# An antibody Fv against the RBD domain of RGS12

The starting design was an antibody Fv modelled against the RBD domain of human Regulator of G-protein signaling 12. It lay across a target strand, with CDR-L1 reaching onto a neighbouring helix.

Target: KHCCIHLPDGTSCVVAVKAGFSIKDILSGLCERHGINGAAADLFLVGGDKPLVLHQDSSILESRDLRLEKR

Starting design: VH: EVQLVQSGAEVKKPGASVKVSCKASGYTFTDYWMHWVRQAPGQGLEWIGGILSKRGTTKYRRKFQGRVTMTADTSTSTVYMELSSLRSEDTAVYYCTRSGYGESLFAFHYWGQGTLVTVSS VL: DVQVTQSPSSLSASVGDRVTITCRSSQSEDRFFIITLASWYLHKPGKAPQLLIYGNSKRASGVPDRFSGSGSGTDFTLTISSLQPEDFATYYCLQSYDGPSTFGQGTKVEIK

Predicted complex (target, then binder):
Amino acid sequence: KHCCIHLPDGTSCVVAVKAGFSIKDILSGLCERHGINGAAADLFLVGGDKPLVLHQDSSILESRDLRLEKR
Amino acid sequence: EVQLVQSGAEVKKPGASVKVSCKASGYTFTDYWMHWVRQAPGQGLEWIGGILSKRGTTKYRRKFQGRVTMTADTSTSTVYMELSSLRSEDTAVYYCTRSGYGESLFAFHYWGQGTLVTVSS
Amino acid sequence: DVQVTQSPSSLSASVGDRVTITCRSSQSEDRFFIITLASWYLHKPGKAPQLLIYGNSKRASGVPDRFSGSGSGTDFTLTISSLQPEDFATYYCLQSYDGPSTFGQGTKVEIK
Repeated sequence: KHCCIHLPDGTSCVVAVKAGFSIKDILSGLCERHGINGAAADLFLVGGDKPLVLHQDSSILESRDLRLEKR
Repeated sequence: EVQLVQSGAEVKKPGASVKVSCKASGYTFTDYWMHWVRQAPGQGLEWIGGILSKRGTTKYRRKFQGRVTMTADTSTSTVYMELSSLRSEDTAVYYCTRSGYGESLFAFHYWGQGTLVTVSS
Repeated sequence: DVQVTQSPSSLSASVGDRVTITCRSSQSEDRFFIITLASWYLHKPGKAPQLLIYGNSKRASGVPDRFSGSGSGTDFTLTISSLQPEDFATYYCLQSYDGPSTFGQGTKVEIK
């Protein structure tokens, strides 16, 4: 199970999603991997304008397209 | 309906540069990565890099970093790949190829016809 | 850079045979939740490559259902359940991880 995340520089990656890991866990991992300040970043659905709720379980992201944005 | 049409064959000497074009039609040019893949005689396929014209973002395989430049002209929906300091081992057919989206972001759904570049002394 | 190896490098088969080709990368990286996706291509001389399978196991549009893909992590498999005359070609896997993409060396499927 996975989702696609588009980064601020236009590159993209595919991440695993699974029960028991939060959306915050994914955001934190990506920010660490890519040198982004996680405290100043949010995840959005592609086409959406509201930040995802970080404490939600990552499994709700299955097969979705996301974008990571710096605040 | 998606079409990728590449420029014609090139013959170059070692040390020269070559610039291959790929004109796209049938889709929103700025929404998709365009990649370049080559095949030298008797060899397999080799990914060179890609460009997303919407942001001007490029990504190159390490071995080509410093020798390859990919650019795009959104007014003509055309991507260019320039390879400099050519060597005989750069002789290959060069393909442009468009990615998909989402789960197929790293899959190459549409291909140009290929451009033969020959580097000979 | 990650190396990607296909097995076998070549094989001889008859029409109707079941063919299995494997694709393995030299290293697995699943730190940060990032995963590898594989895609499979058919290539005949004088023609552009053709996408068969993407996202590890999804068939591209128009690809016959005798082609199937499986696998995860570093090990991926393409299966042709009943080889047809038009399937004699060279097959390539592509593994992509966090941007860079690497093709396997190819598997040539020849008529026995």

Binder residues carry H: or L: for the heavy or light chain and are numbered sequentially along each. Residues without a prefix belong to the target.

CDR-H2 met the turn from P8 to G10, while CDR-H3 covered S12 and C13. CDR-L1 made backbone hydrogen bonds to V14 and A16, and on the helix L:R31 paired with E32 and L:D98 with R33. Each round applied its swaps to the baseline, the best design so far. All structures and binding changes were computed predictions, and none was measured.

## CDR-L1 and CDR-H3 along the strand

Round 1 tried L:F33->G, which appeared to boost predicted binding. The phenylalanine had rested against F21, D25 and I26. Glycine gave up that packing but kept the backbone hydrogen bond to A16. Meanwhile L:D30 gained a salt bridge to R33, and H:E103 traded H2 for S63. Losing the ring, or gaining backbone freedom, may have let CDR-L1 settle more comfortably. The swap was kept.

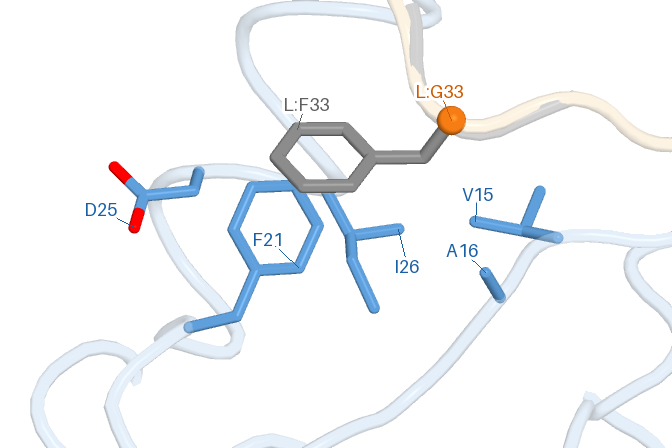
L:F33->G, with the old side chain gray, the new residue orange, and target V15, A16, F21, D25 and I26 blue. Only one of the repeated predictions is pictured each time, with dashes for its possible hydrogen bonds; the text goes by what most predictions agree on, which may be fewer bonds.

In round 2, H:L105->R + L:L37->M + L:G99->S left the modelled Fv better at binding. H:L105 had touched S12, whereas arginine lay along C4 and H6 and formed a salt bridge with D65. L:M37 still covered V14, and L:S99 only grazed R33. H:Y101 lost D65 and H:E103 lost S63. The new charge pair was an attractive explanation, but this round could not apportion credit. All three swaps entered the baseline.

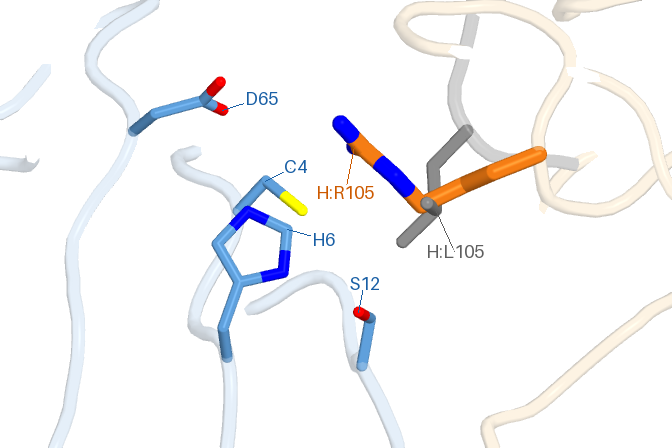
H:L105->R beside target C4, H6, S12 and D65.

Under H:F106->A, in round 3, predicted binding was worse. This CDR-H3 ring had spanned S12, C13 and V14, and alanine held no lasting contact. New contacts elsewhere did not compensate, suggesting that this stretch of strand needed a broad hydrophobic cover. Phenylalanine stayed.

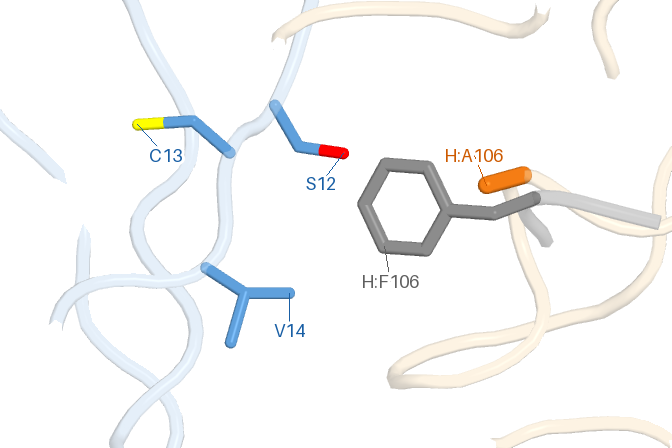
H:F106->A beside target S12, C13 and V14.

Round 4 brought L:E29->Q + L:F32->Y, which was predicted to weaken binding. Neutral glutamine gave up the salt bridge to K18 and merely brushed A16. Tyrosine lay against G29, E32 and R33 as phenylalanine had, although the links from L:R31 to E32 and L:D98 to H34 disappeared. Poorer polar pairing may have been the cost, and both swaps were dropped.

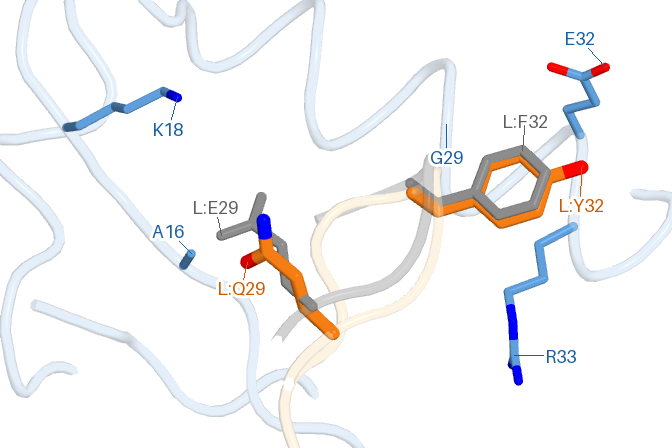
L:E29->Q + L:F32->Y with target A16, K18, G29, E32 and R33.

## The turn and the face of the sheet

By the model's reckoning, round 5's H:R55->Y + H:S104->L variant was a stronger binder than the baseline. In CDR-H2, arginine had packed against D9 alone, while tyrosine covered both D9 and G10. A flat ring can sit well on the exposed backbone at a glycine. H:104 made no steady contact as either residue, but an indirect effect on CDR-H3 remained possible. Both were carried forward, despite lost packing by H:W33 on T11 and L:I34 on C13.

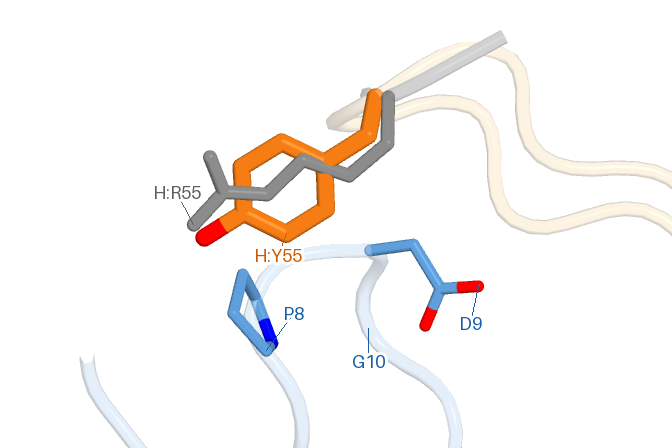
H:R55->Y beside target P8, D9 and G10.

Under L:M37->L, in round 6, computed affinity moved downward. This reversal isolated one swap from round 2. Both side chains touched V14, but with leucine L:D98 lost its hydrogen bond to H34 and H:T57 its packing on D9, while other packing appeared. The flexible, unbranched methionine perhaps allowed better overall seating, and it was retained.

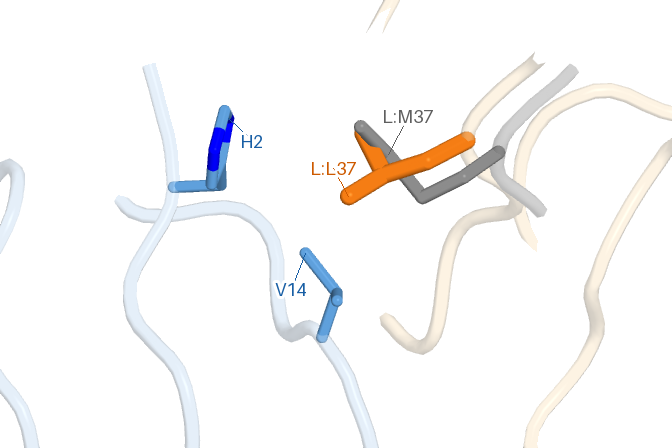
L:M37->L beside target H2 and V14.

Round 7's H:R105->N + L:D30->E appeared neutral in the prediction. Asparagine replaced the arginine's contacts at C4, H6 and D65 with a hydrogen bond to S12. The longer L:E30 did not keep the salt bridge to R33, and L:E29 lost K18. However, H:Y101 picked up hydrogen bonds to H6 and D65, which may have offset the losses. The baseline stood.

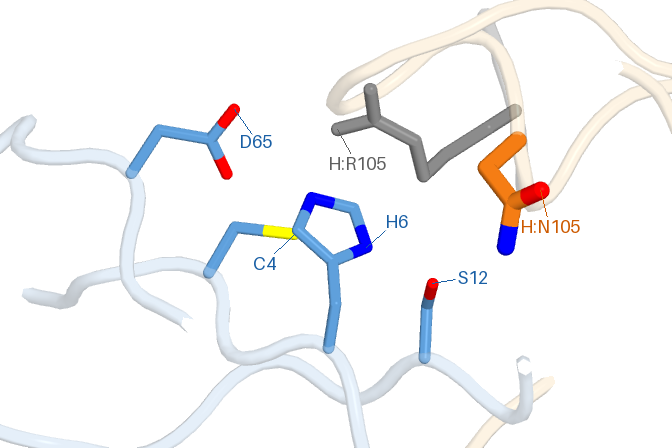
H:R105->N with target C4, H6, S12 and D65.

## The light chain between helix and strand

In round 8, H:L52->K + L:F32->A left the modelled Fv worse at binding. Lysine still touched G10, as leucine had. Alanine contacted G29 and L30 but no longer reached E32 or R33. Uncovering those long helix side chains seemed the likelier cause, although the added charge in CDR-H2 could also have mattered. Neither swap was kept.

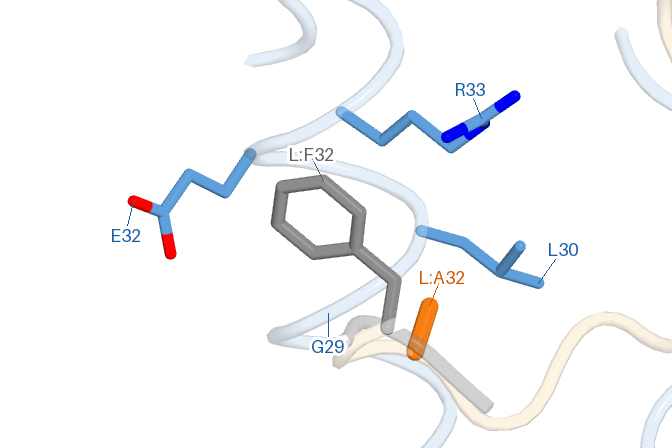
L:F32->A beside target G29, L30, E32 and R33.

With L:R31->H + L:I35->V, in round 9, binding was expected to be worse. Histidine, shorter and mostly uncharged, lost the arginine's salt bridge to E32, and L:E29 parted from K18. Valine preserved the packing on H2 and V14 and the backbone bond to V14, but with one carbon fewer it may have filled the space less well. Either swap could have been responsible, and both were discarded.

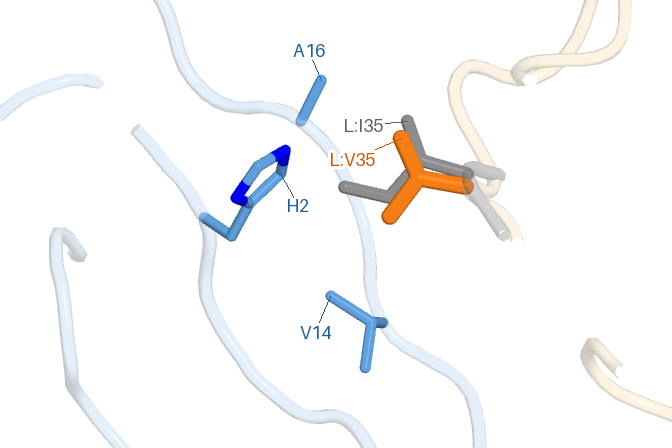
L:I35->V beside target H2, V14 and A16.

Round 10 combined H:T57->A + L:D98->W + L:S99->Q, which on this prediction would make binding far weaker. Alanine lacked the hydroxyl that had bonded to the D9 backbone. In CDR-L3, tryptophan spread over L7, C13, R33 and H34 but sacrificed the salt bridge to R33 and the hydrogen bond to H34. Glutamine skimmed T11 where serine had skimmed R33, and L:R31 lost E32. Added bulk apparently could not replace the polar contacts, so the baseline was unchanged.

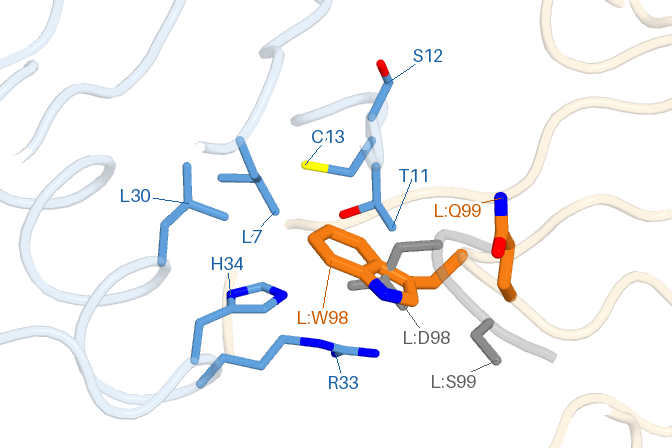
L:D98->W + L:S99->Q with target L7, T11, S12, C13, L30, R33 and H34.

## CDR-H3, CDR-L3 and the periphery

The H:Y101->S + L:S96->V variant of round 11 was, by the model's reckoning, a slightly stronger binder than the baseline. Neither position, in CDR-H3 and CDR-L3 respectively, held a steady target contact before or after, so the contacts did not explain the small gain. Both swaps were adopted.

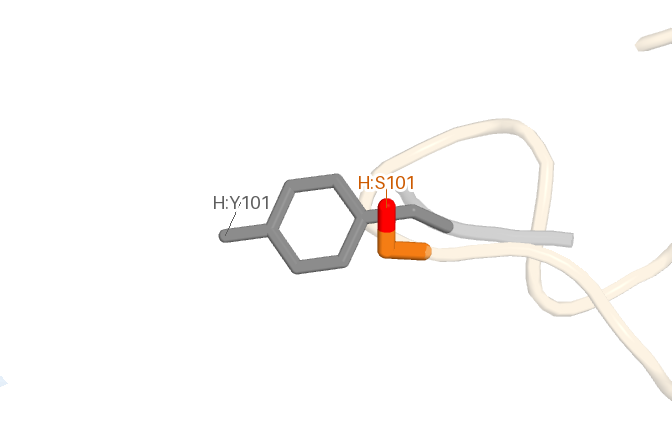
H:Y101->S, with no target residue near enough to be drawn.

Under H:F106->L + L:I35->V + L:D98->V, in round 12, predicted affinity fell. The phenylalanine had covered C4 and S12 through V14, whereas leucine only grazed S12 and V14. L:V98 exchanged the aspartate's bonds to R33 and H34 for glancing contacts, while L:V35 kept the isoleucine's partners. The result echoed rounds 3 and 10 without isolating any swap, and none was kept.

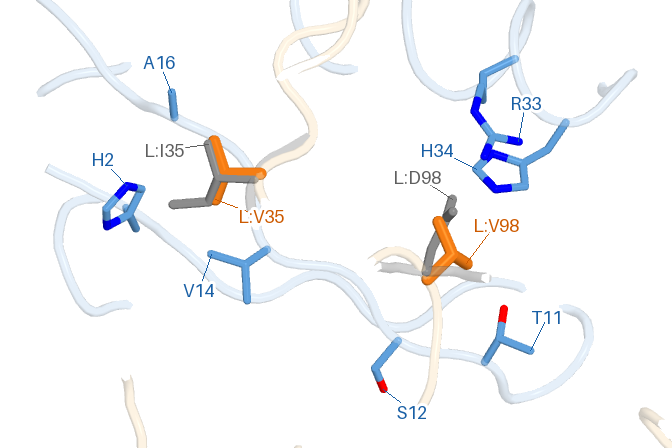
L:I35->V + L:D98->V with target H2, T11, S12, V14, A16, R33 and H34.

Round 13 tried L:K58->N, which appeared neutral for predicted binding. This CDR-L2 position had no steady contact as lysine or asparagine, which probably explained its tolerance. L:I35 lost its packing on H2 at no evident cost. The baseline kept its lysine.

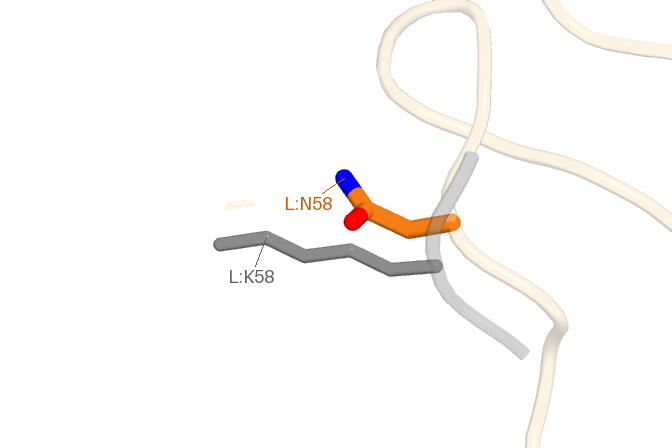
L:K58->N, with no target residue within drawing range.

## The helix surface and the turn

In round 14, L:Y97->L left the modelled Fv no better or worse at binding. The CDR-L3 tyrosine had leaned on R33, while leucine made only light contact with C13 and R33. Either the ring contributed little, or a new salt bridge from H:K59 to D9 compensated. The swap was not adopted.

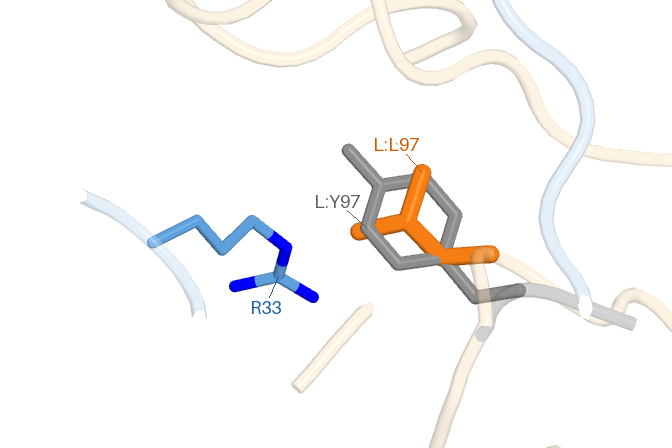
L:Y97->L beside target R33.

Under L:F32->Y alone, in round 15, computed binding was essentially unaffected. Either ring covered G29, E32 and R33, although with tyrosine L:R31 lost E32 and H:R105 lost C4. The E32 salt bridge therefore looked dispensable here. The result also pointed toward L:E29->Q as the liability in round 4, though the baseline had since changed and round 7 had tolerated losing the K18 pairing. Phenylalanine remained.

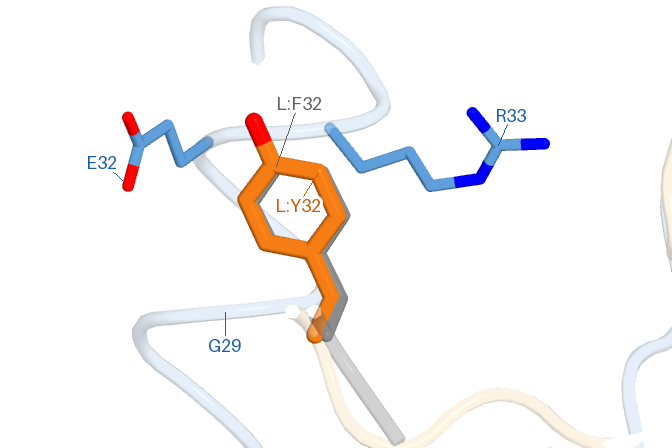
L:F32->Y beside target G29, E32 and R33.

Round 16 brought H:Y55->S + H:T57->H + L:G33->S, which was predicted to make binding far weaker. The old residues had covered D9 and G10 and bonded to the backbones of D9 and A16. The variant could not be placed reliably on the target, leaving no new contacts to interpret. Disturbing both ends of the strand together may have been too much, but no single swap could be blamed. All were dropped.

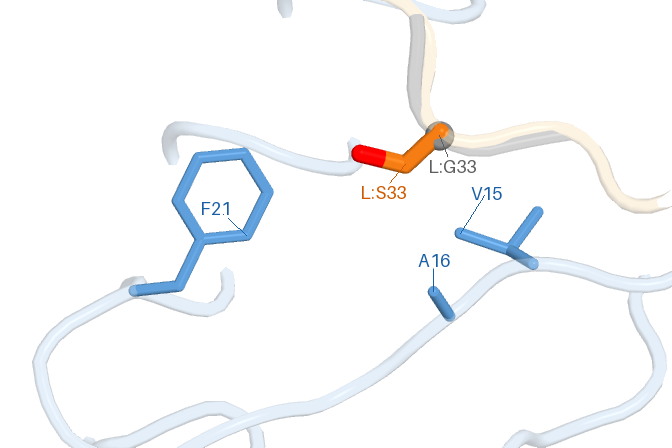
L:G33->S with target V15, A16 and F21.

By the model's reckoning, round 17's H:W33->F + L:R31->K variant was a slightly weaker binder than the baseline. The CDR-H1 tryptophan had rested on G10 and hydrogen-bonded to its backbone. Phenylalanine, whose ring has no such donor, lay on T11 instead. Lysine kept the charge at L:31 but not the bridge to E32. H:K59 also shifted from T11 to D9, and H:R105 lost H6. Any of these changes might have contributed, and the baseline stood.

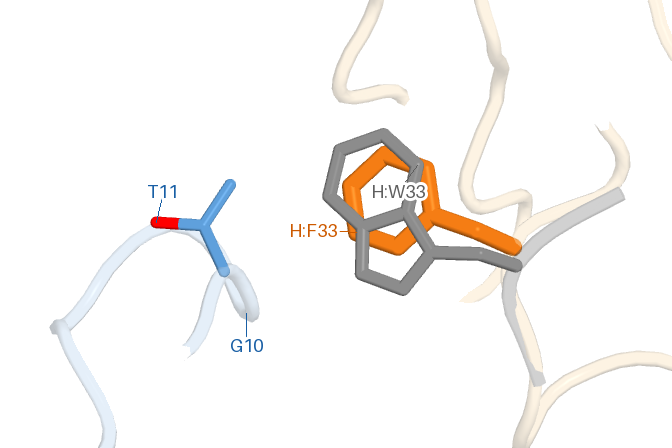
H:W33->F beside target G10 and T11.

## The whole interface

The best design was the baseline set in round 11, carrying H:R55->Y + H:Y101->S + H:S104->L + H:L105->R + L:F33->G + L:L37->M + L:S96->V + L:G99->S. It was predicted to bind far better than the start, with moderate confidence in the modelled interface.

Final design: VH: EVQLVQSGAEVKKPGASVKVSCKASGYTFTDYWMHWVRQAPGQGLEWIGGILSKYGTTKYRRKFQGRVTMTADTSTSTVYMELSSLRSEDTAVYYCTRSGSGELRFAFHYWGQGTLVTVSS VL: DVQVTQSPSSLSASVGDRVTITCRSSQSEDRFGIITMASWYLHKPGKAPQLLIYGNSKRASGVPDRFSGSGSGTDFTLTISSLQPEDFATYYCLQVYDSPSTFGQGTKVEIK

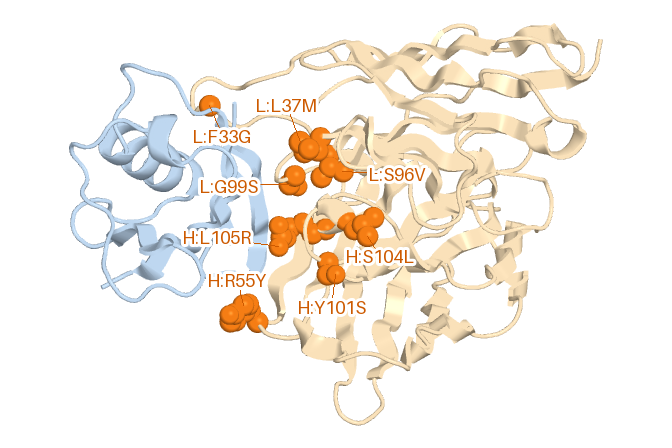
The final complex, with the target pale blue, the binder pale orange and side chains that differ from the start as orange spheres.

Along the target strand, the predictions favored backbone pairing from L:G33 and L:I35, a broad aromatic ring at H:106, methionine over leucine at L:37, and glycine over phenylalanine at L:33. The last three preferences were the best supported, since each came from a single swap.

The other preferences rested mostly on combined swaps. At the helix, the predictions favored either phenylalanine or tyrosine at L:32 and an aspartate at L:98 facing R33 and H34, with glutamate at L:29 and arginine at L:31 at the rim. At the turn, they favored tyrosine at H:55, a small hydroxyl-bearing side chain at H:57 and, more tentatively, tryptophan at H:33. H6 and D65 suited an arginine at H:105, although a tyrosine at H:101 seemed able to stand in. L:58 and L:97 each tolerated the one replacement tried.

The changes to avoid, on these predictions, were shrinking the rings at H:106 and L:32, making L:98 hydrophobic, and stripping CDR-H2 of its hold on D9 and G10. Extra packing alone was a poor guide, since the modelled Fv improved when it gave up the ring at L:33.